# Editing a minibinder against a NUDIX hydrolase

The target was a NUDIX hydrolase from Alphaproteobacteria, possibly a single domain of the full protein.

Target sequence: MLERLATRLRFRFVARQSAIERQAGAIPYSLVDGQVAVLLVTSRRTGRWIFPKGGLMEGLTAHETAAQEALEEAGVEGTVADIPLGSWRTIKRRGVRVTPIEVDMFPLLVTHQHEEWIEKEQRRRHWAGLREARQLLHDPYLADLAMMLRDRV

Starting design, a helical minibinder of 63 residues: MKFEEGFAAVKKYAEESGGSEDEAELREAFAKFRRKTPSIELLLSGSESILSFFSIYLSIYRR

The site lay mainly on the target's strands, around Ser30 to Val32, Val110 to Gln113 and Arg125 to Ala128, with Asp33, Glu115 and Gly129 in adjoining loops. Each candidate was compared with the working design, the best one up to that point. All structures and outcomes here were computed, and none was tested in the laboratory.

## Helix 4 and its neighbors

The first candidate changed binder Ile60 to Glu, and the modelled interface deteriorated. In helix 4, the isoleucine had rested against target Gln35. The glutamate turned to target Gly129 and Arg131 and hydrogen bonded to the nearby backbone, but came close to the like charge of Glu132. That repulsion, along with the lost bond from binder Tyr61 to target Asp33, may have outweighed the gains.

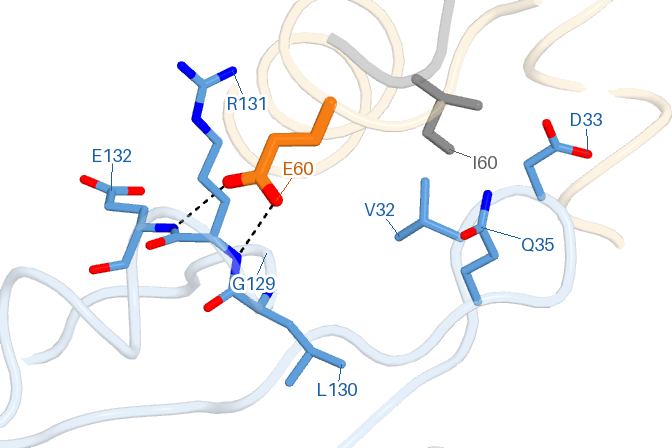
Ile60 to Glu near target Gln35, Arg131 and Glu132, with the old side chain gray, the new one orange and target residues blue. In every panel, a dashed line is a polar contact in that particular model; some don't hold up in repeat predictions, and the text doesn't count them.

Binder Ile56 to Phe was predicted to be strongly deleterious. The isoleucine had nestled against target Val32, Ala128 and Gly129, whereas the variant could not be placed reliably. A rigid ring was probably too bulky for a spot so near the target's backbone.

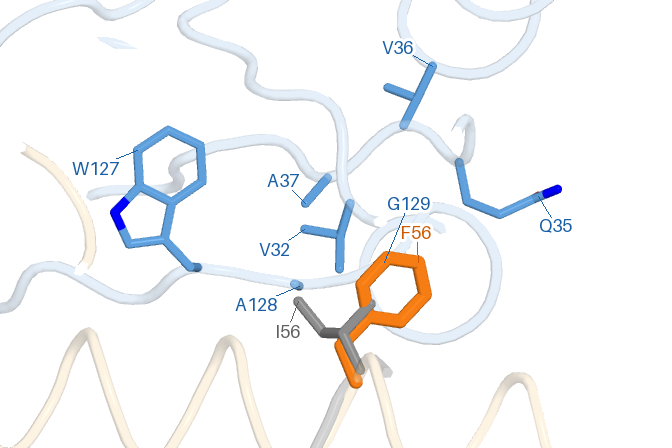
Ile56 to Phe, with target Val32, Ala128 and Gly129.

Pairing Phe33 to Met with Ile60 to Val in the binder reduced predicted binding. Position 33, in helix 2, only grazed target Val32 with either side chain, and the valine still met target Gln35. Binder Tyr61 again lost its bond to target Asp33, but new contacts formed elsewhere, leaving the cause unclear.

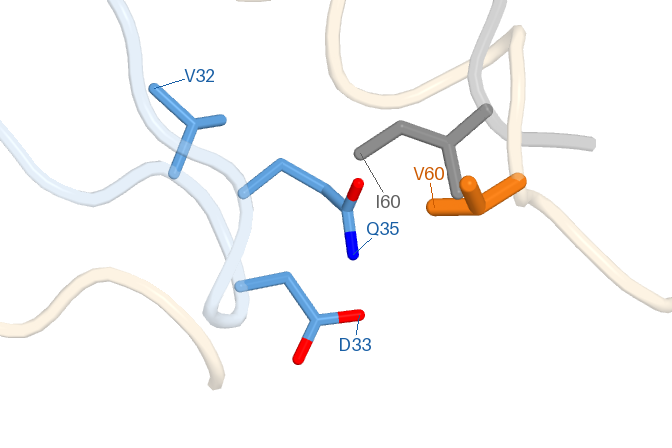
Ile60 to Val, with target Val32, Asp33 and Gln35.

Changing binder Ser49 to Tyr was predicted to destabilize the complex. The serine, in helix 4, had hydrogen bonded to target Gln113, and without it the binding mode was uncertain. Tyrosine carries its hydroxyl much farther out, probably too far to serve the same partner.

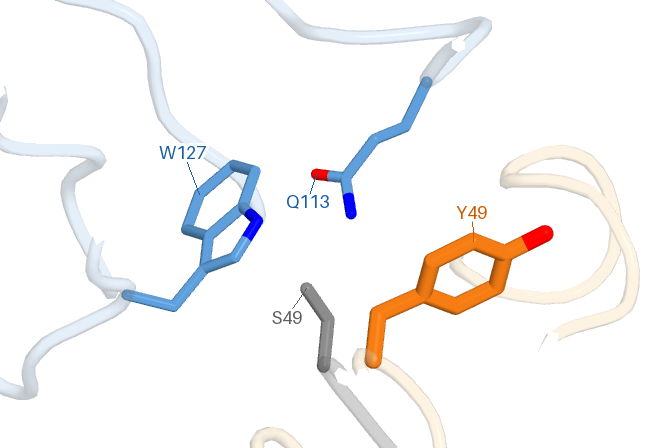
Ser49 to Tyr, with target Gln113 and Trp127.

With binder Phe53 to Asp, predicted binding fell sharply. The ring had covered target Ser30, Val32 and Trp127, and the variant had no dependable placement. A short, charged side chain would be expected to leave this largely nonpolar patch unfilled and to be costly to bury.

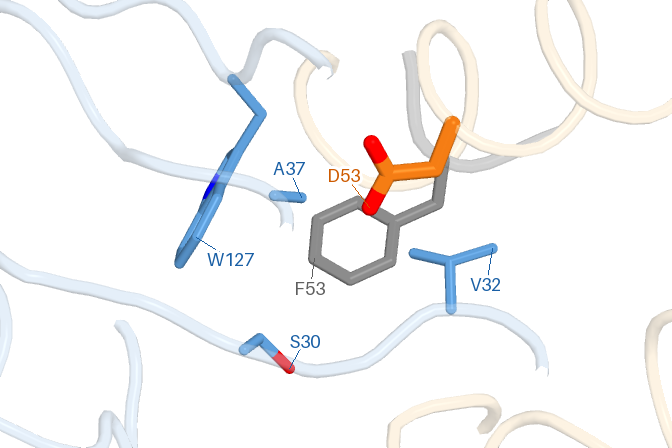
Phe53 to Asp, overlaid on the earlier pose, with target Ser30, Val32 and Trp127.

The next candidate combined binder Leu42 to Tyr and Phe53 to Tyr, and the modelled interface deteriorated severely. Leu42, in helix 3, had only brushed target Thr111 and His112. No convincing arrangement emerged, perhaps because of extra bulk at 42 or a buried hydroxyl at 53.

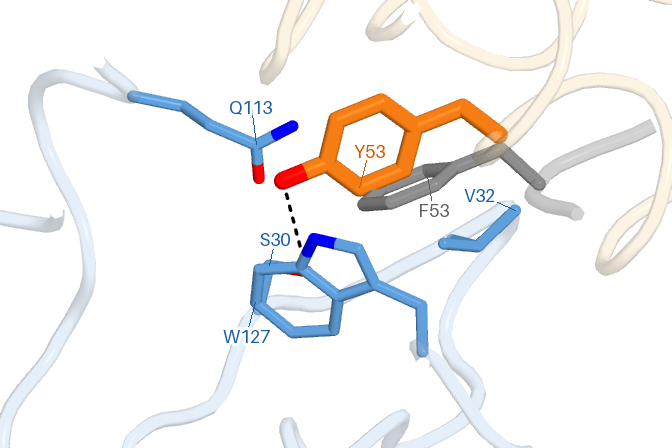
Phe53 to Tyr, with target Ser30, Val32, Gln113 and Trp127.

Binder Lys36 to Glu together with Ile56 to Trp was also predicted to be highly deleterious. The lysine, in helix 2, had lain against target Asp33, which a glutamate would tend to repel, while tryptophan is even larger than the phenylalanine tried at 56. Either could explain why the model found no trustworthy pose.

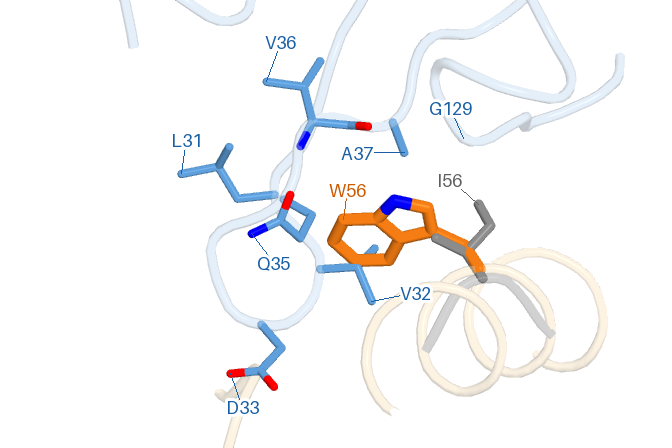
Ile56 to Trp, overlaid on the earlier pose, with target Val32, Ala37 and Gly129.

Predicted binding was greatly reduced by binder Leu43 to Val with Tyr57 to Asn. Leu43, in helix 3, had leaned on target Val110 and His112, and Tyr57, in helix 4, on target Asp33. The variant's position was unresolved, possibly because shortening both side chains removed support at two separate places.

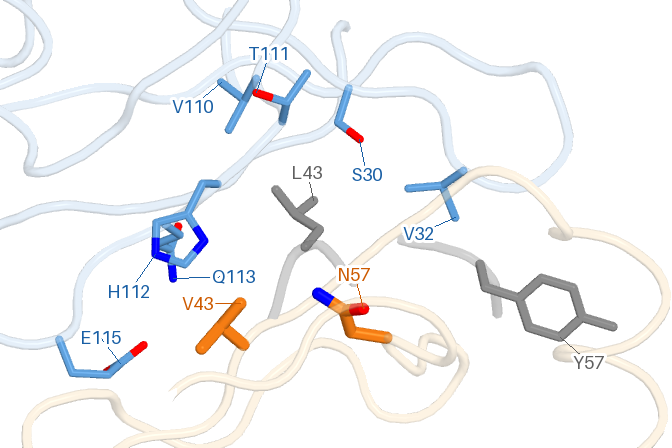
Leu43 to Val and Tyr57 to Asn, overlaid on the earlier pose, with target Val32, Val110 and His112.

## Helix 3 and the approach from helix 2

Binder Leu42 to Pro improved the modelled interface and entered the working design. Like the leucine, the proline hardly touched the target. Around it, however, the backbone of binder Leu43 and the neighboring Ser45 gained hydrogen bonds to target Gln113, and binder Ser52 settled against target Trp127, though binder Tyr57 left target Asp33. Proline restricts the backbone, so it may have helped by positioning its neighbors.

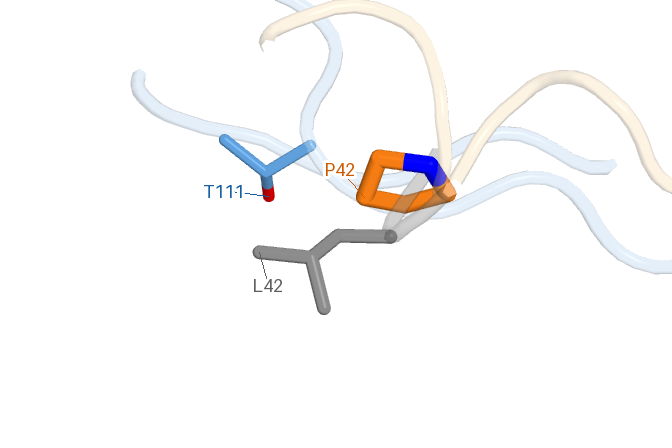
Leu42 to Pro, with target Thr111.

Combining binder Lys36 to Arg with Ile40 to Thr was predicted to be deleterious. Arginine kept the salt bridge that lysine now made with target Asp33, and position 40 in helix 3 still only skimmed target Ser30 to Val32. Despite gains elsewhere, binder Ser49 lost its bond to target Gln113 and binder Ser52 left target Trp127, which may explain the decline.

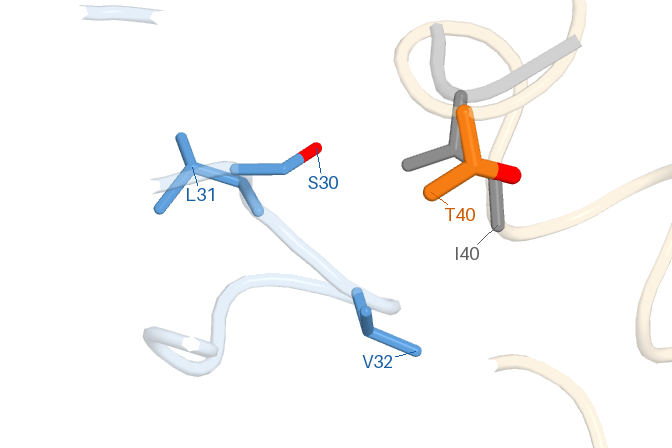
Ile40 to Thr, with target Ser30, Leu31 and Val32.

Binder Thr37 to Asn was predicted to stabilize the complex and was carried forward. This loop residue stayed against target Val32 and Asp33 and added a hydrogen bond to the backbone of Asp33. The small, neutral amide appeared well suited to that edge, even though binder Lys36 no longer fitted as closely against the aspartate.

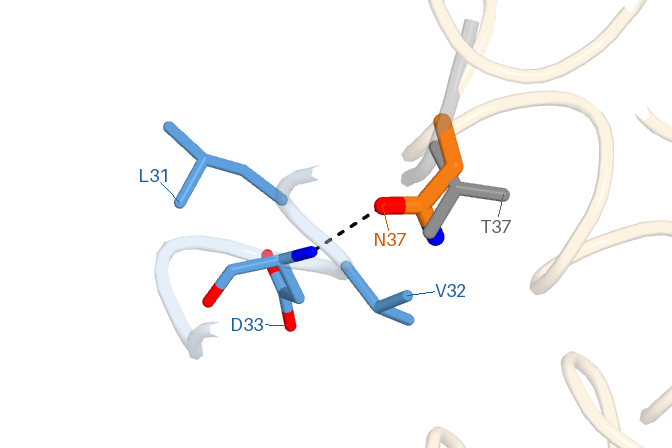
Thr37 to Asn, with target Leu31, Val32 and Asp33.

Taking the same position from Asn37 to Leu reduced predicted binding. Leucine still touched target Val32 and Asp33, but its side chain cannot hydrogen bond, and the link to the backbone disappeared. So did the salt bridge from binder Lys36, suggesting that nonpolar contact alone was insufficient here.

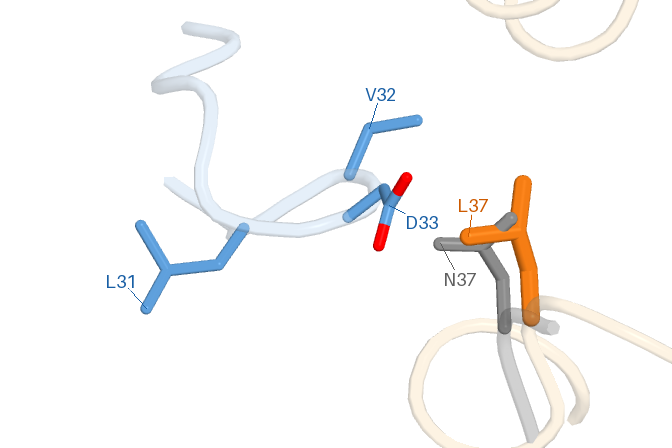
Asn37 to Leu, with target Leu31, Val32 and Asp33.

## The surface around target Gln113

When binder Ser39 to Asp was joined with Leu43 to Asn, the modelled interface deteriorated markedly. Position 39, in helix 3, lost its faint contact with target Leu31. Leu43 had touched target Val110 and Trp127 and bonded through its backbone to Gln113, whereas the asparagine met only Thr111. The binder shifted, and its Ser45 lost its hydrogen bonds. Removing a nonpolar anchor was a plausible cause, though the aspartate may have contributed.

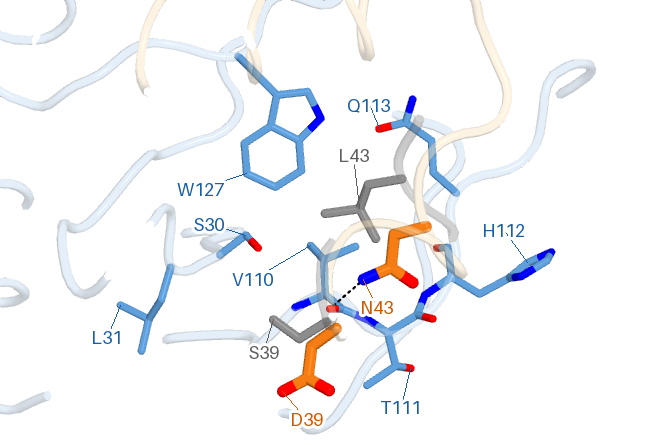
Leu43 to Asn and Ser39 to Asp, with target Leu31, Val110, Thr111 and Trp127.

Binder Leu43 to Phe with Gly46 to Asn was predicted to destabilize the complex. The ring spread along target Val110 to Gln113 and the backbone bond survived, but contact with Trp127 was lost. In the loop, the asparagine bonded to target Glu115, which the glycine had scarcely reached, while binder Ser45 lost its bond to target Gln113. The new contacts apparently did not replace the old.

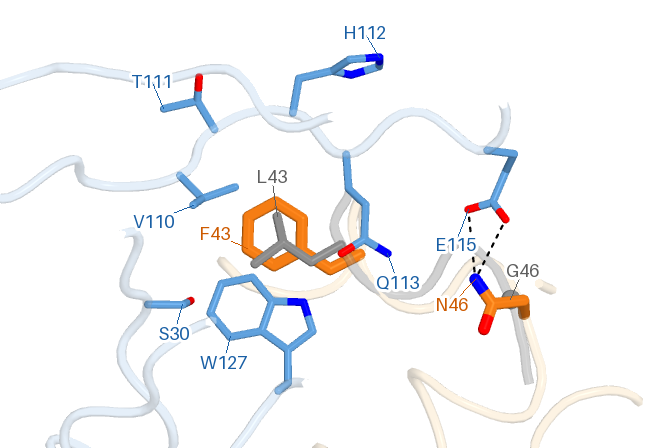
Leu43 to Phe and Gly46 to Asn, with target Val110, Gln113, Glu115 and Trp127.

Binder Ser49 to Thr was predicted to be roughly neutral, and the working design kept its serine. Threonine preserved the hydrogen bond to target Gln113, consistent with its holding a hydroxyl at the same distance from the backbone.

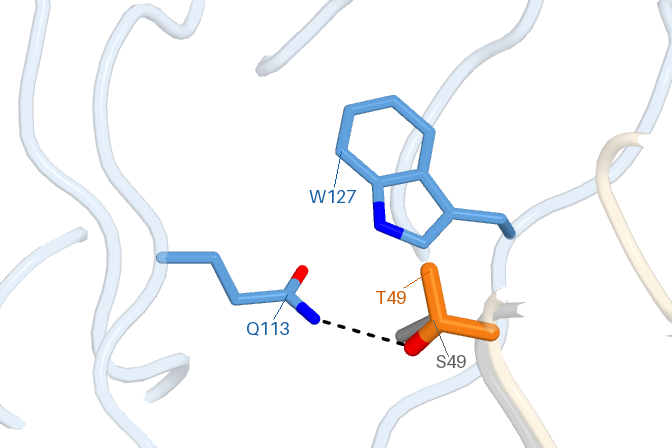
Ser49 to Thr, with target Gln113 and Trp127.

Predicted binding dropped steeply with binder Leu44 to Asp. This loop leucine had made no persistent contact with the target, so lost contacts did not explain why the variant lacked a reliable pose. Aspartate might have disturbed the binder's own fold or been repelled by target Glu115.

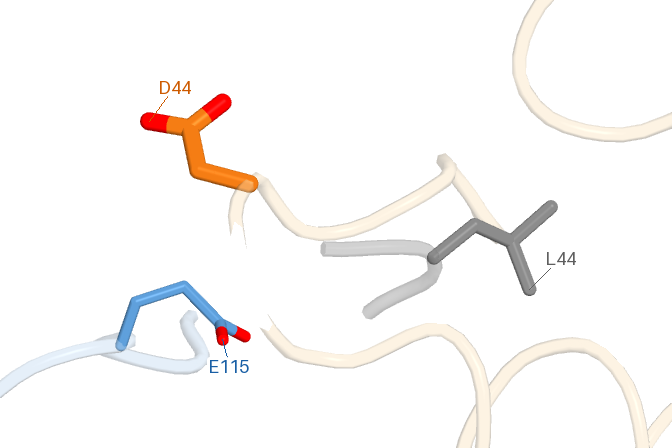
Leu44 to Asp, overlaid on the earlier pose, with target Glu115.

Binder Ser49 to Arg was predicted to destabilize the complex substantially. Arginine formed a salt bridge with target Glu115, but approached the positive Arg125 and merely lay against Gln113. The bonds from binder Leu43 and Ser45 to that glutamine also vanished. As with tyrosine, a long side chain seemed unable to stand in for a short hydroxyl.

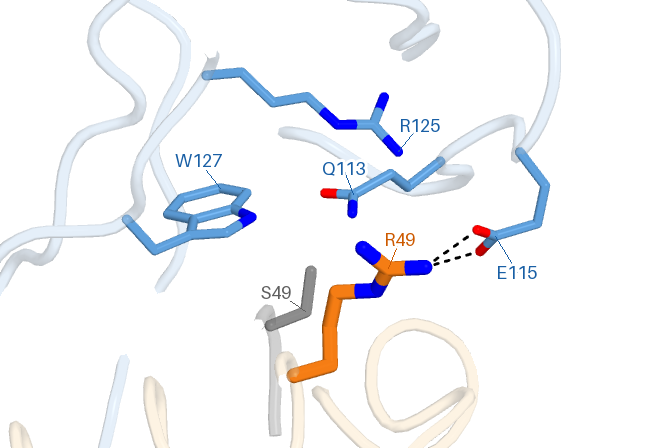
Ser49 to Arg, with target Gln113, Glu115 and Arg125.

Together, binder Ser45 to Asn and Leu51 to Ile improved predicted binding, and both joined the working design. The serine had divided its contacts between target Gln113 and Glu115, while the asparagine bonded to both the backbone and side chain of Gln113. Binder Tyr57 also returned to target Asp33. Position 51, in helix 4, had no lasting target contact before or after, so the asparagine was the likelier contributor, although neither edit was tried alone.

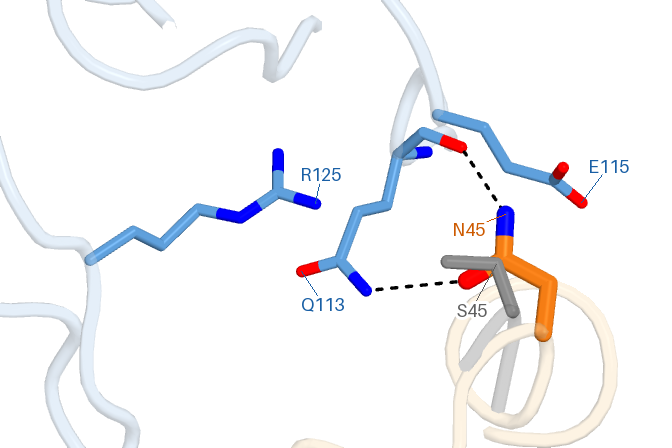
Ser45 to Asn, with target Gln113, Glu115 and Arg125.

## The loop beside target Asp33

With binder Asn37 to Glu, the modelled interface deteriorated. Glutamate retained the contact with target Val32 and the bond to the backbone of Asp33, but brought a negative charge beside that aspartate, and binder Tyr57 lost contact with it. Repulsion probably offset an otherwise suitable hydrogen bond.

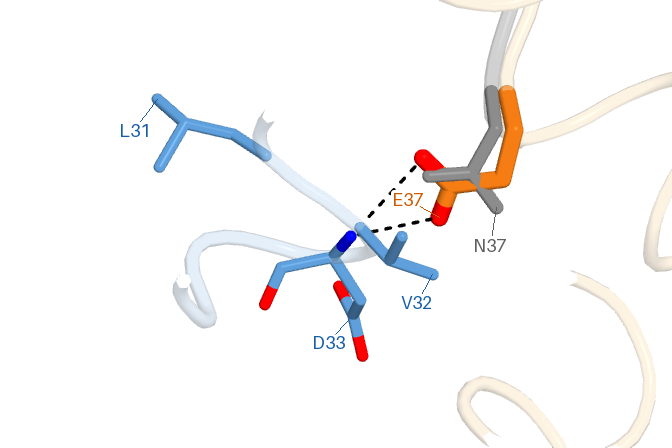
Asn37 to Glu, with target Leu31, Val32 and Asp33.

## The assembled interface

The best design overall carried Thr37 to Asn, Leu42 to Pro, Ser45 to Asn and Leu51 to Ile. Its predicted binding was greatly improved over the start, and its interface was modelled with confidence.

Final sequence: MKFEEGFAAVKKYAEESGGSEDEAELREAFAKFRRKNPSIEPLLNGSESIISFFSIYLSIYRR

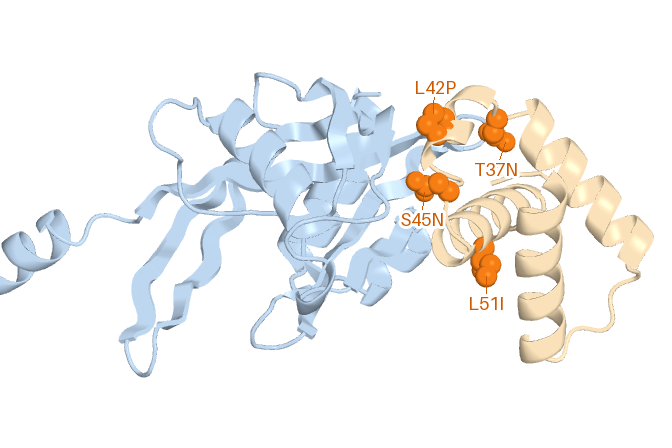
The whole final complex, with the target pale blue, the binder pale orange and side chains that differ from the start as orange spheres.

## What this target wants from a binder

The predictions favored a closely fitted nonpolar center. Binder Phe53 covered target Ser30, Val32 and Trp127, and binder Ile56 met target Val32, Ala128 and Gly129. Binder Leu43 lay on target Val110, His112 and Trp127, although its replacements were only tried in pairs. Binder Ser52, Tyr57 and Ile60 extended this surface.

At the edges, short, neutral hydrogen bonding groups were favored. Target Gln113 engaged binder Asn45, a serine or threonine at 49, and the backbone of Leu43, apparently helped by Pro42. Target Asp33 engaged binder Asn37 through its backbone, Lys36 through a salt bridge and Tyr61 through a hydrogen bond.

The predictions argued against large rings at binder position 56, long side chains at 49, leucine at 37, and acidic residues at 37, 44, 53 or 60. A new salt bridge or hydrogen bond tended not to pay off when it brought like charges together or came at the expense of the bonds to target Gln113.